Client: My target is a DUF718 domain-containing protein from Pseudomonadota: MKKLSIIRFKPKPECFDDFLENVRANSRESRTANPPTHYLMTYGDEIYAIAIRDADVLQENASKGVEWLDTQRHLLQEYNEVDRHTLPVTGDLVED

My starting design is a 64-residue minibinder: SRQSPESLFVDGYYTLYDSSNPEKAAKRVLREIAENGHEESPIAQPLIREARRIIREAERERAQ

Structure prediction before any mutation:
Amino acid sequence: MKKLSIIRFKPKPECFDDFLENVRANSRESRTANPPTHYLMTYGDEIYAIAIRDADVLQENASKGVEWLDTQRHLLQEYNEVDRHTLPVTGDLVED
Amino acid sequence: SRQSPESLFVDGYYTLYDSSNPEKAAKRVLREIAENGHEESPIAQPLIREARRIIREAERERAQ
């Protein structure tokens, strides 16, 4: 079963372009796949990373995602103390 | 309406390991798993164990 995650980031204004380039690089393989399994969206001062993944790799992908996030925290603003540098939403992909 | 245990795992993982208040994050993760009825799910168990460990550690630090 496939899941869809949307993870929001709010870069510091002076770091927006740098962070966008970093997330573009980190997601390049998945975004250039056929079909793509990743998308990036800019929305105001935020960046939304959208991922479609099989349920059986979600734990590994979440772990790797947080490991990557740990390298980026200096470029990001905090949302709140519980959702510090990311706002994640994951759900079931609705398919035909 | 209810979130699946896989969805709760991903979001809870980010909550636990992105938070600057580990005890508050752990309590939220446990509450959300319970509210969605997945306390017994094998998929949720690693998060439940880690959240409980974090809470116990915080309680021990307050008792010092």

How does it sit?

Consultant: Every structure here is predicted and every outcome judged from the modelled interface, with nothing measured in a laboratory. Residues are the binder's unless I assign them to the target.

The first helix lies against a target helix and neighbouring strands. Phe9, Val10, Tyr13 and Tyr14 provide packing, Asp11 hydrogen-bonds to target Thr90, and Asp18 forms salt bridges with target Arg73 and Arg84. The following loop meets target Glu81 and Val82.

Client: What is your best estimate: does Tyr13Ala + Ala44Leu strengthen, weaken or preserve binding?

Consultant: Weakens, by this estimate. Tyr13 rests on target Ala62, Ser63 and Val66, while Ala44, in the third helix, has no stable target contact. The variant cannot be placed reliably. Losing the ring may cost packing, but this trial cannot separate the replacements. The starting design remains the incumbent.

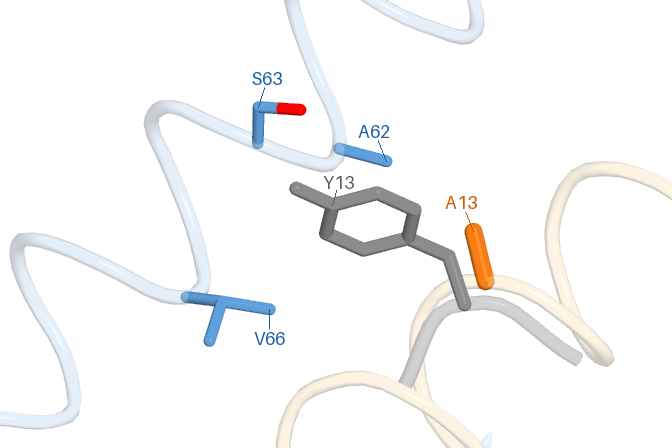
Tyr13Ala beside target Ala62, Ser63 and Val66, with the old side chain gray, the new one orange and target residues blue. Throughout, dashed lines are the polar contacts of just the one model drawn; the discussion ignores those that don't recur across predictions.

Client: True or false: Ser19Ala + Ser20Leu would boost affinity.

Consultant: True, predicted affinity rises greatly. Both loop serines hydrogen-bond to the backbone of target Glu81. Afterwards, Ala19 only grazes the target, while Leu20 lies against target Glu78, Glu81 and Arg84 and bonds backbone to backbone with target Val82. Leucine may suit the hydrocarbon stems of those charged side chains, though neither replacement is tested alone. Both enter the incumbent.

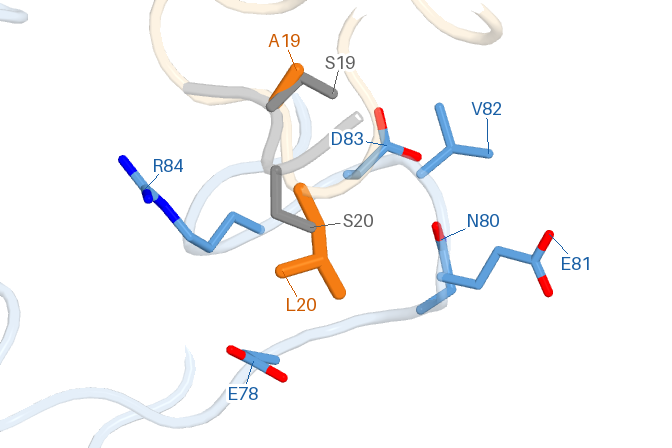
Ser19Ala + Ser20Leu beside target Glu78, Glu81, Val82 and Arg84.

Client: Could Tyr14Phe weaken the interaction?

Consultant: Yes, it is predicted to weaken it sharply. The ring keeps target Ile7, Gly65, Val66 and Pro88 but loses target Ala62 and Thr86, and Leu20's backbone bond shifts to target Glu81. The hydroxyl may help seat the ring, although it shows no hydrogen bond to the target. Tyr14 stays.

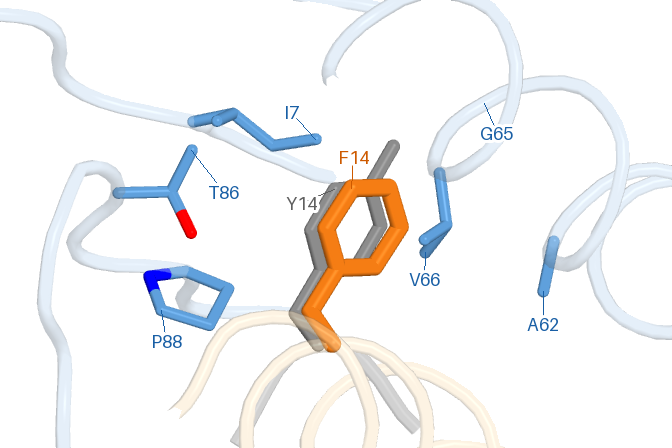
Tyr14Phe among target Ile7, Ala62, Val66, Thr86 and Pro88.

Client: Classify binding after Glu32Leu + Glu39Ser as increased, decreased or unchanged.

Consultant: Increased, in the prediction, so both join the incumbent. Neither position, in the second helix and a loop respectively, holds a target contact before or after. Elsewhere, Gln3 takes over from Ser7 in bonding to the backbone of target Thr90, and Glu6 meets target Ala55. Any benefit seems indirect, and the contacts leave its cause unclear.

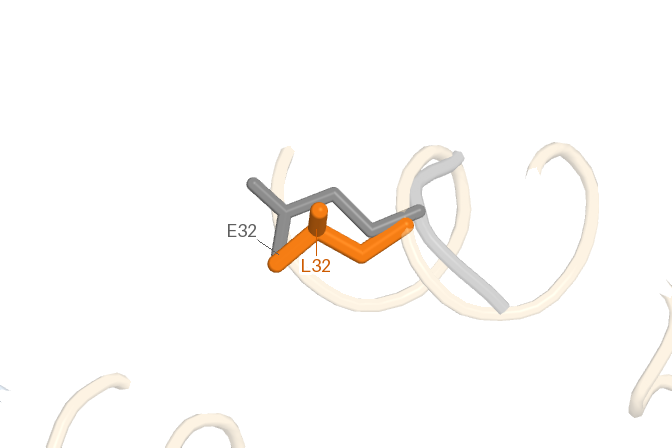
Glu32Leu, with no target residue near enough to draw.

Client: Would you estimate that Tyr13Phe + Asp18Tyr strengthens, weakens or preserves binding?

Consultant: Weakens greatly, by this estimate, and the pair is dropped. Asp18 pairs with target Arg73 and hydrogen-bonds to target Arg84, His85 and Thr86. No dependable arrangement emerges for the variant. A bulky, neutral ring probably disrupts that network, though Tyr13's lost hydroxyl could also matter.

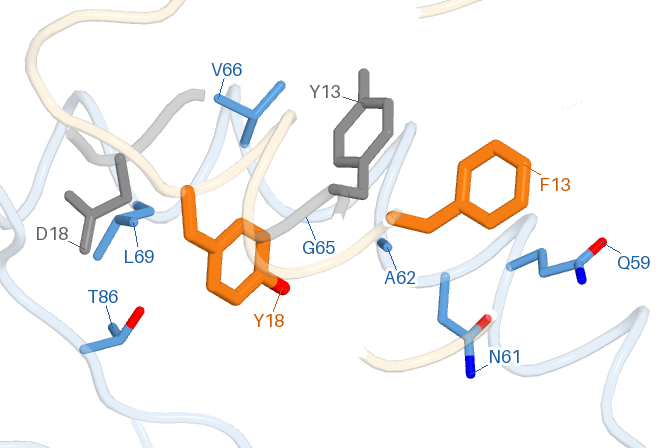
Tyr13Phe + Asp18Tyr near target Ala62, Val66, Leu69 and Thr86.

Client: True or false: Asp11Asn would raise affinity.

Consultant: False; predicted affinity falls steeply. Asparagine keeps the hydrogen bonds to target Thr90 but loses packing against target Pro88, and Gln3 loses its bond to target Thr90. The carboxylate may fit this strand better than a neutral amide, but such modest changes hardly explain the size of the drop. Asp11 stays.

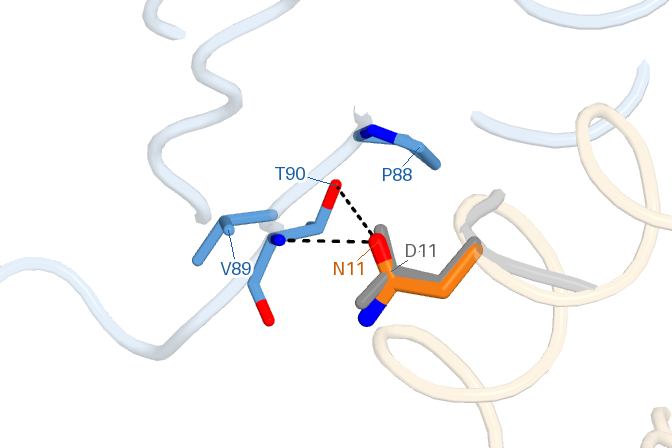
Asp11Asn beside target Pro88, Val89 and Thr90.

Client: Could Asp18Glu + Asn21Met weaken the interaction?

Consultant: Yes, a large loss is predicted, so neither is kept. In the incumbent, Asp18 holds its polar network and Asn21, in the loop, shares a backbone hydrogen bond with target Val82. The variant's placement is uncertain. Glutamate preserves the charge, but its extra length may fit poorly, and methionine may contribute too.

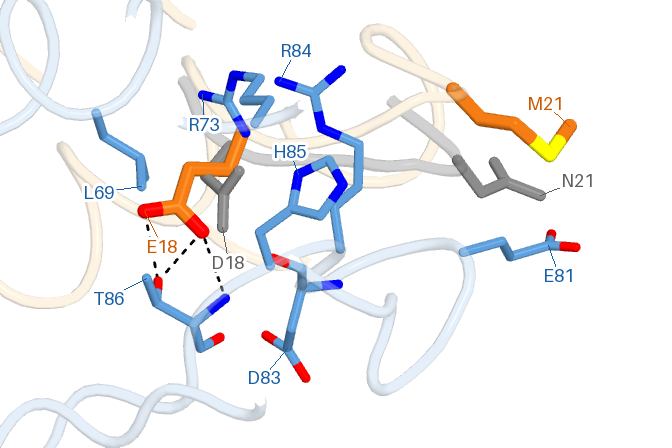
Asp18Glu + Asn21Met near target Arg73, Glu81, Arg84 and Thr86.

Client: How would you classify the effect of Ala19Trp + Leu20Ser on binding?

Consultant: Greatly decreased, as modelled. Trp19 leans on target Arg84, where Ala19 offers a backbone hydrogen bond. Ser20 bonds to target Asp83 but gives up leucine's packing, and the backbone links to target Val82 and Arg84 disappear. The new contacts apparently cannot compensate, and the incumbent stands.

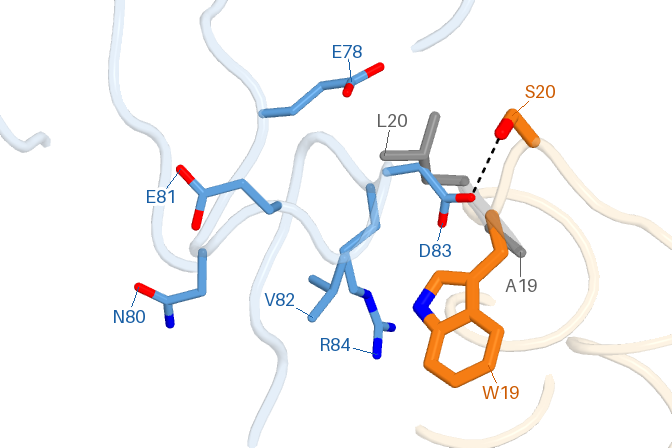
Ala19Trp + Leu20Ser beside target Glu78, Glu81, Asp83 and Arg84.

Client: Does Ile54Val strengthen, weaken or preserve binding?

Consultant: Preserves it, by this estimate. Neither side chain at this third-helix position engages the target steadily. Tyr17 gains contact with target Val66, while Ala19 loses its bond to target Arg84. Trimming a methyl group seems tolerated, but without a clear gain Ile54 stays.

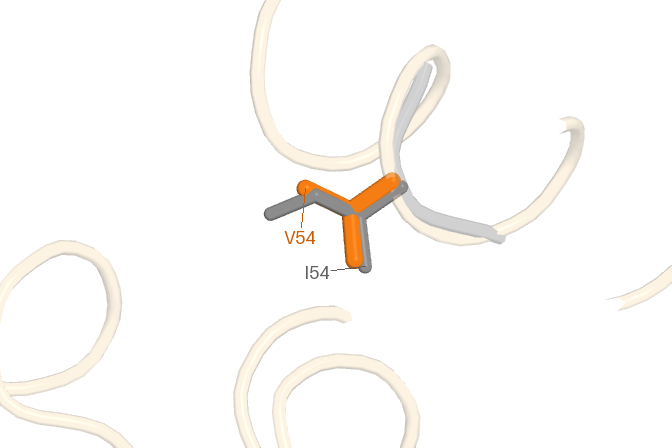
Ile54Val, with no target residue within drawing range.

Client: True or false: Phe9Thr + Ile43Thr would boost affinity.

Consultant: False; computed affinity drops sharply. Phe9 rests against target Gln59, which Ile43 brushes from the third helix. The variant has no trustworthy placement. Smaller, more polar side chains could cost packing at the interface or within the binder. Neither is kept.

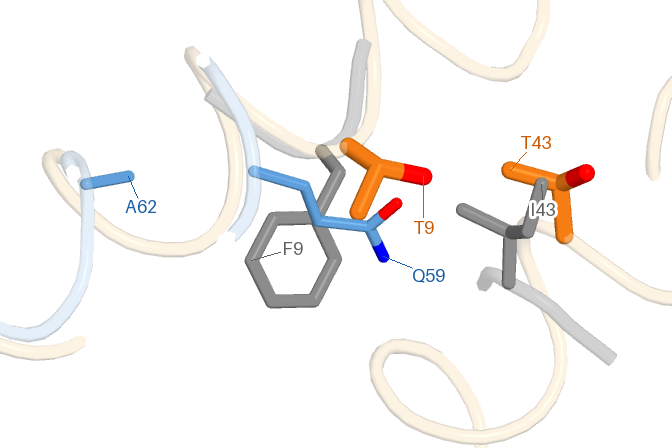
Phe9Thr + Ile43Thr near target Gln59 and Ala62.

Client: Might Asp11Gln + Tyr13Trp weaken the interaction?

Consultant: Yes, it is expected to weaken it severely. Asp11 fits against target Pro88 through Thr90, and Tyr13 against the target helix, but their successors cannot be located with confidence. Both are larger and glutamine lacks the charge, so either might spoil the fit. The incumbent holds.

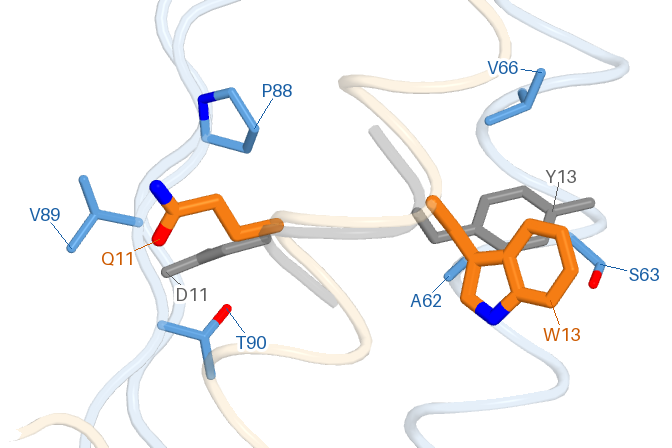
Asp11Gln + Tyr13Trp beside target Ala62, Val66, Pro88 and Thr90.

Client: Is binding increased, decreased or unchanged with Val10Thr + Ala25Ile?

Consultant: Decreased by a wide margin, in the prediction. Val10 nestles against target Leu58 and Thr90, while Ala25, in the second helix, skims target Val82. The new contacts are uncertain. Threonine may put a hydroxyl in a greasy spot, or isoleucine may crowd the loop. Both are discarded.

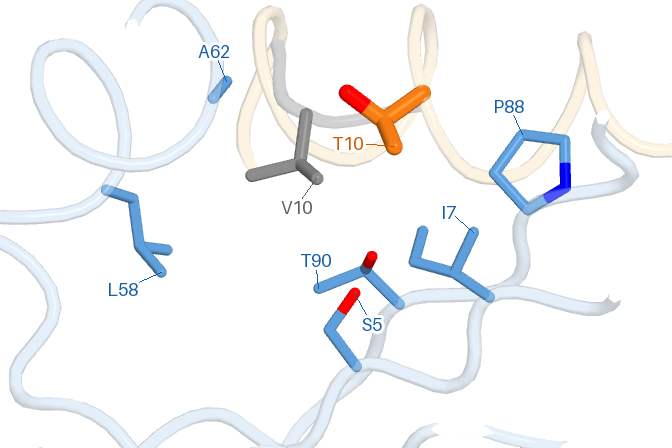
Val10Thr, laid onto the earlier design's pose, near target Ile7, Leu58 and Thr90.

Client: What is your estimate for Leu20Ser + Ser39Thr: stronger, weaker or similar binding?

Consultant: Much weaker, by this estimate. Ser20 trades leucine's packing for hydrogen bonds to target Glu78 and Asp83, and the backbone links to target Val82 and Arg84 vanish again. Position 39 has no lasting target contact either way, making Ser20 the likelier cause, though it is not isolated. The incumbent is unchanged.

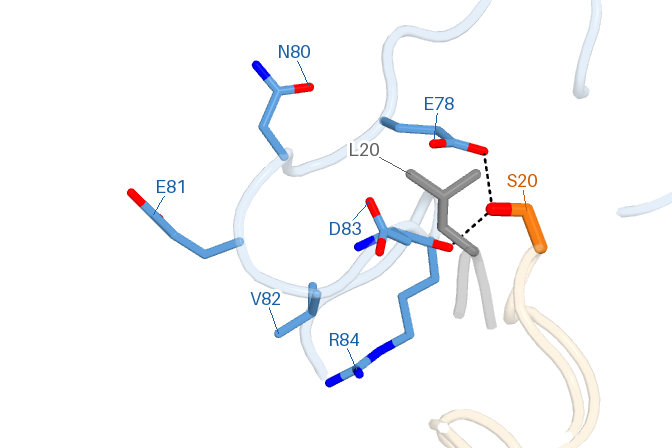
Leu20Ser beside target Glu78, Val82, Asp83 and Arg84.

Client: True or false: Glu6Leu + Asp18Thr would improve affinity.

Consultant: False; predicted affinity is far lower. Glu6, early in the first helix, touches target Ala55, and Asp18 pairs with target Arg73. Where the variant sits is unclear. Threonine cannot form that salt bridge, a plausible cause, although Leu6 may also matter. Neither is adopted.

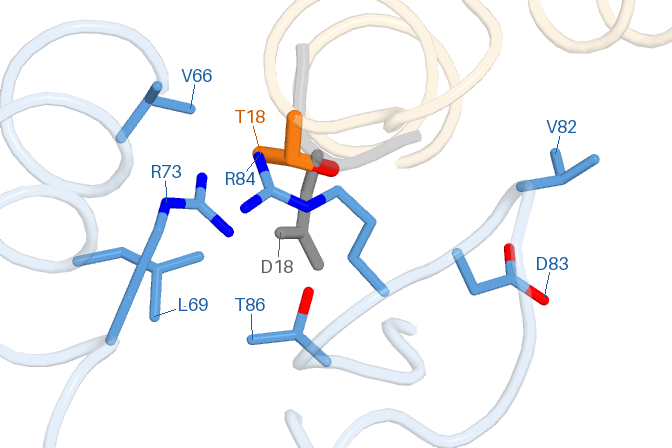
Asp18Thr near target Leu69, Arg73, Arg84 and Thr86.

Client: Could Asp18Glu + Ala25Gln weaken the interaction?

Consultant: Yes, the modelled loss is large. Glu18 retains the salt bridge to target Arg73 but loses packing against target Leu69 and Thr86, along with the backbone bond to target Arg84. Gln25 adds bonds to the backbone of target Val82 and Asp83. Charge alone may be insufficient at position 18, although Gln25 could share the blame. Neither carries forward.

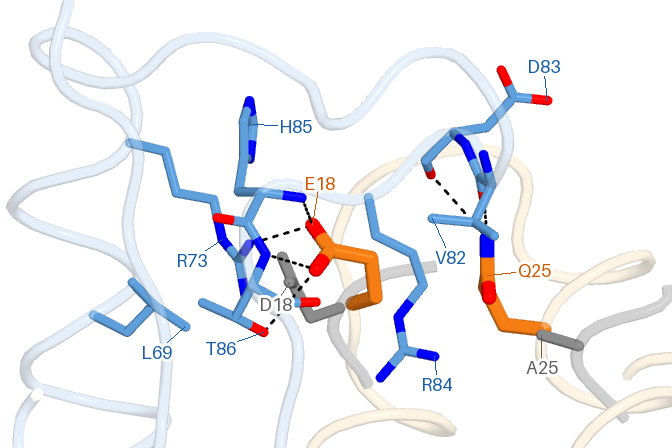
Asp18Glu + Ala25Gln beside target Arg73, Val82, Asp83 and Thr86.

Client: Classify the effect of Val10His + Asn21Arg on binding.

Consultant: Sharply decreased, as computed. His10 keeps target Leu58, reaches target Ile7 and Ala62, and hydrogen-bonds to target Arg53 and Thr90. Arg21 switches from target Val82 to Glu81, adding a salt bridge. Meanwhile, Asp18 loses packing against target Leu69 and His85. The larger side chains may shift the binder out of its fit, so the incumbent remains.

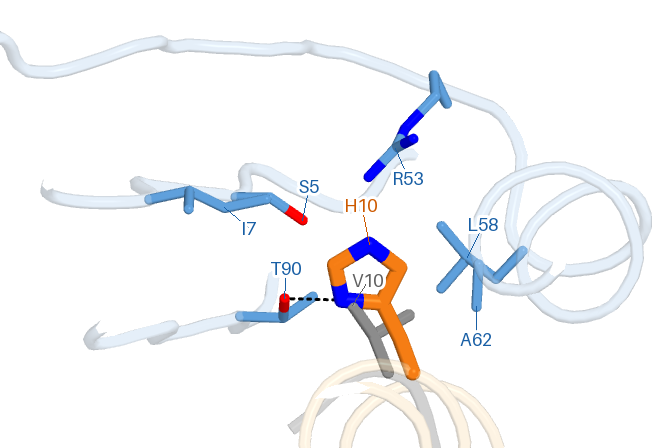
Val10His among target Ile7, Arg53, Leu58 and Thr90.

Client: Does Ala44Leu alone strengthen, weaken or preserve binding?

Consultant: Strengthens, by this estimate, and it joins the incumbent. Neither alanine nor leucine steadily touches the target, so contacts do not explain the gain; leucine might stabilise the binder's own fold. This also points to Tyr13Ala as the likelier cause of the first trial's loss, although the background differs.

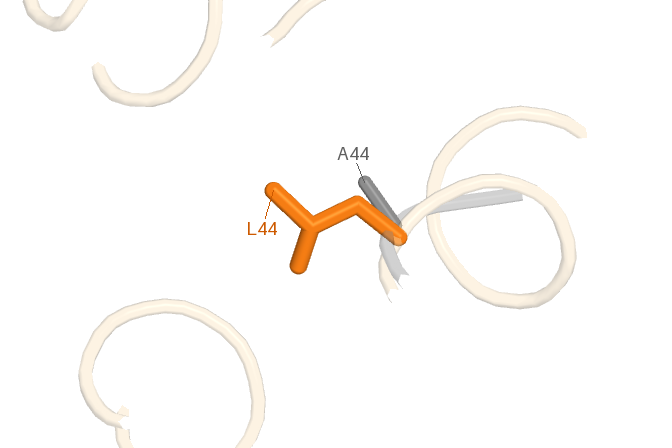
Ala44Leu, with no target residue close enough to show.

Client: Which design is best overall?

Consultant: The one carrying Ser19Ala + Ser20Leu + Glu32Leu + Glu39Ser + Ala44Leu, which has a confidently modelled interface and is predicted to bind far better than the start: SRQSPESLFVDGYYTLYDALNPEKAAKRVLRLIAENGHSESPILQPLIREARRIIREAERERAQ

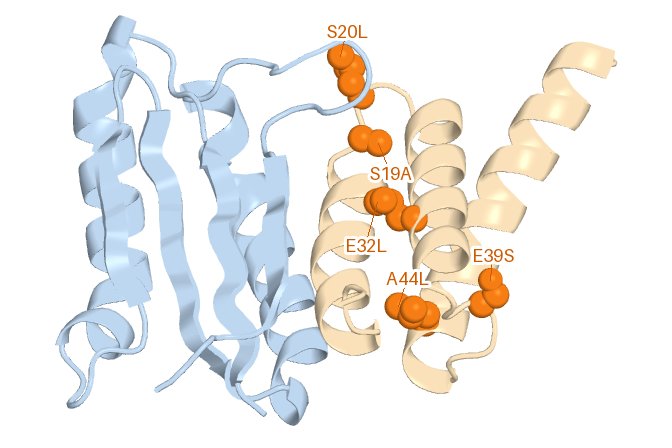
The whole final complex, with the target pale blue, the binder pale orange and side chains that differ from the start as orange spheres.

Client: What does this target want from a binder?

Consultant: The predictions favor a helix with short acidic side chains at positions 11 and 18, facing target Thr90 and target Arg73 and Thr86 respectively, and a tyrosine at 14 between the target's helix and strands. Even the conservative Asp11Asn and Tyr14Phe fare badly on their own.

Paired replacements support Asp18 less directly, along with ring packing from Phe9 and Tyr13, a compact nonpolar Val10, and a small Ala19 beside a hydrophobic Leu20 on the target's loop. Positions away from the interface, such as 44, can also help.

The predictions argue against lengthening or neutralising either aspartate, putting polar side chains at 10 or 20, and gaining hydrogen bonds at the expense of packing and the backbone links to target Val82 and Arg84.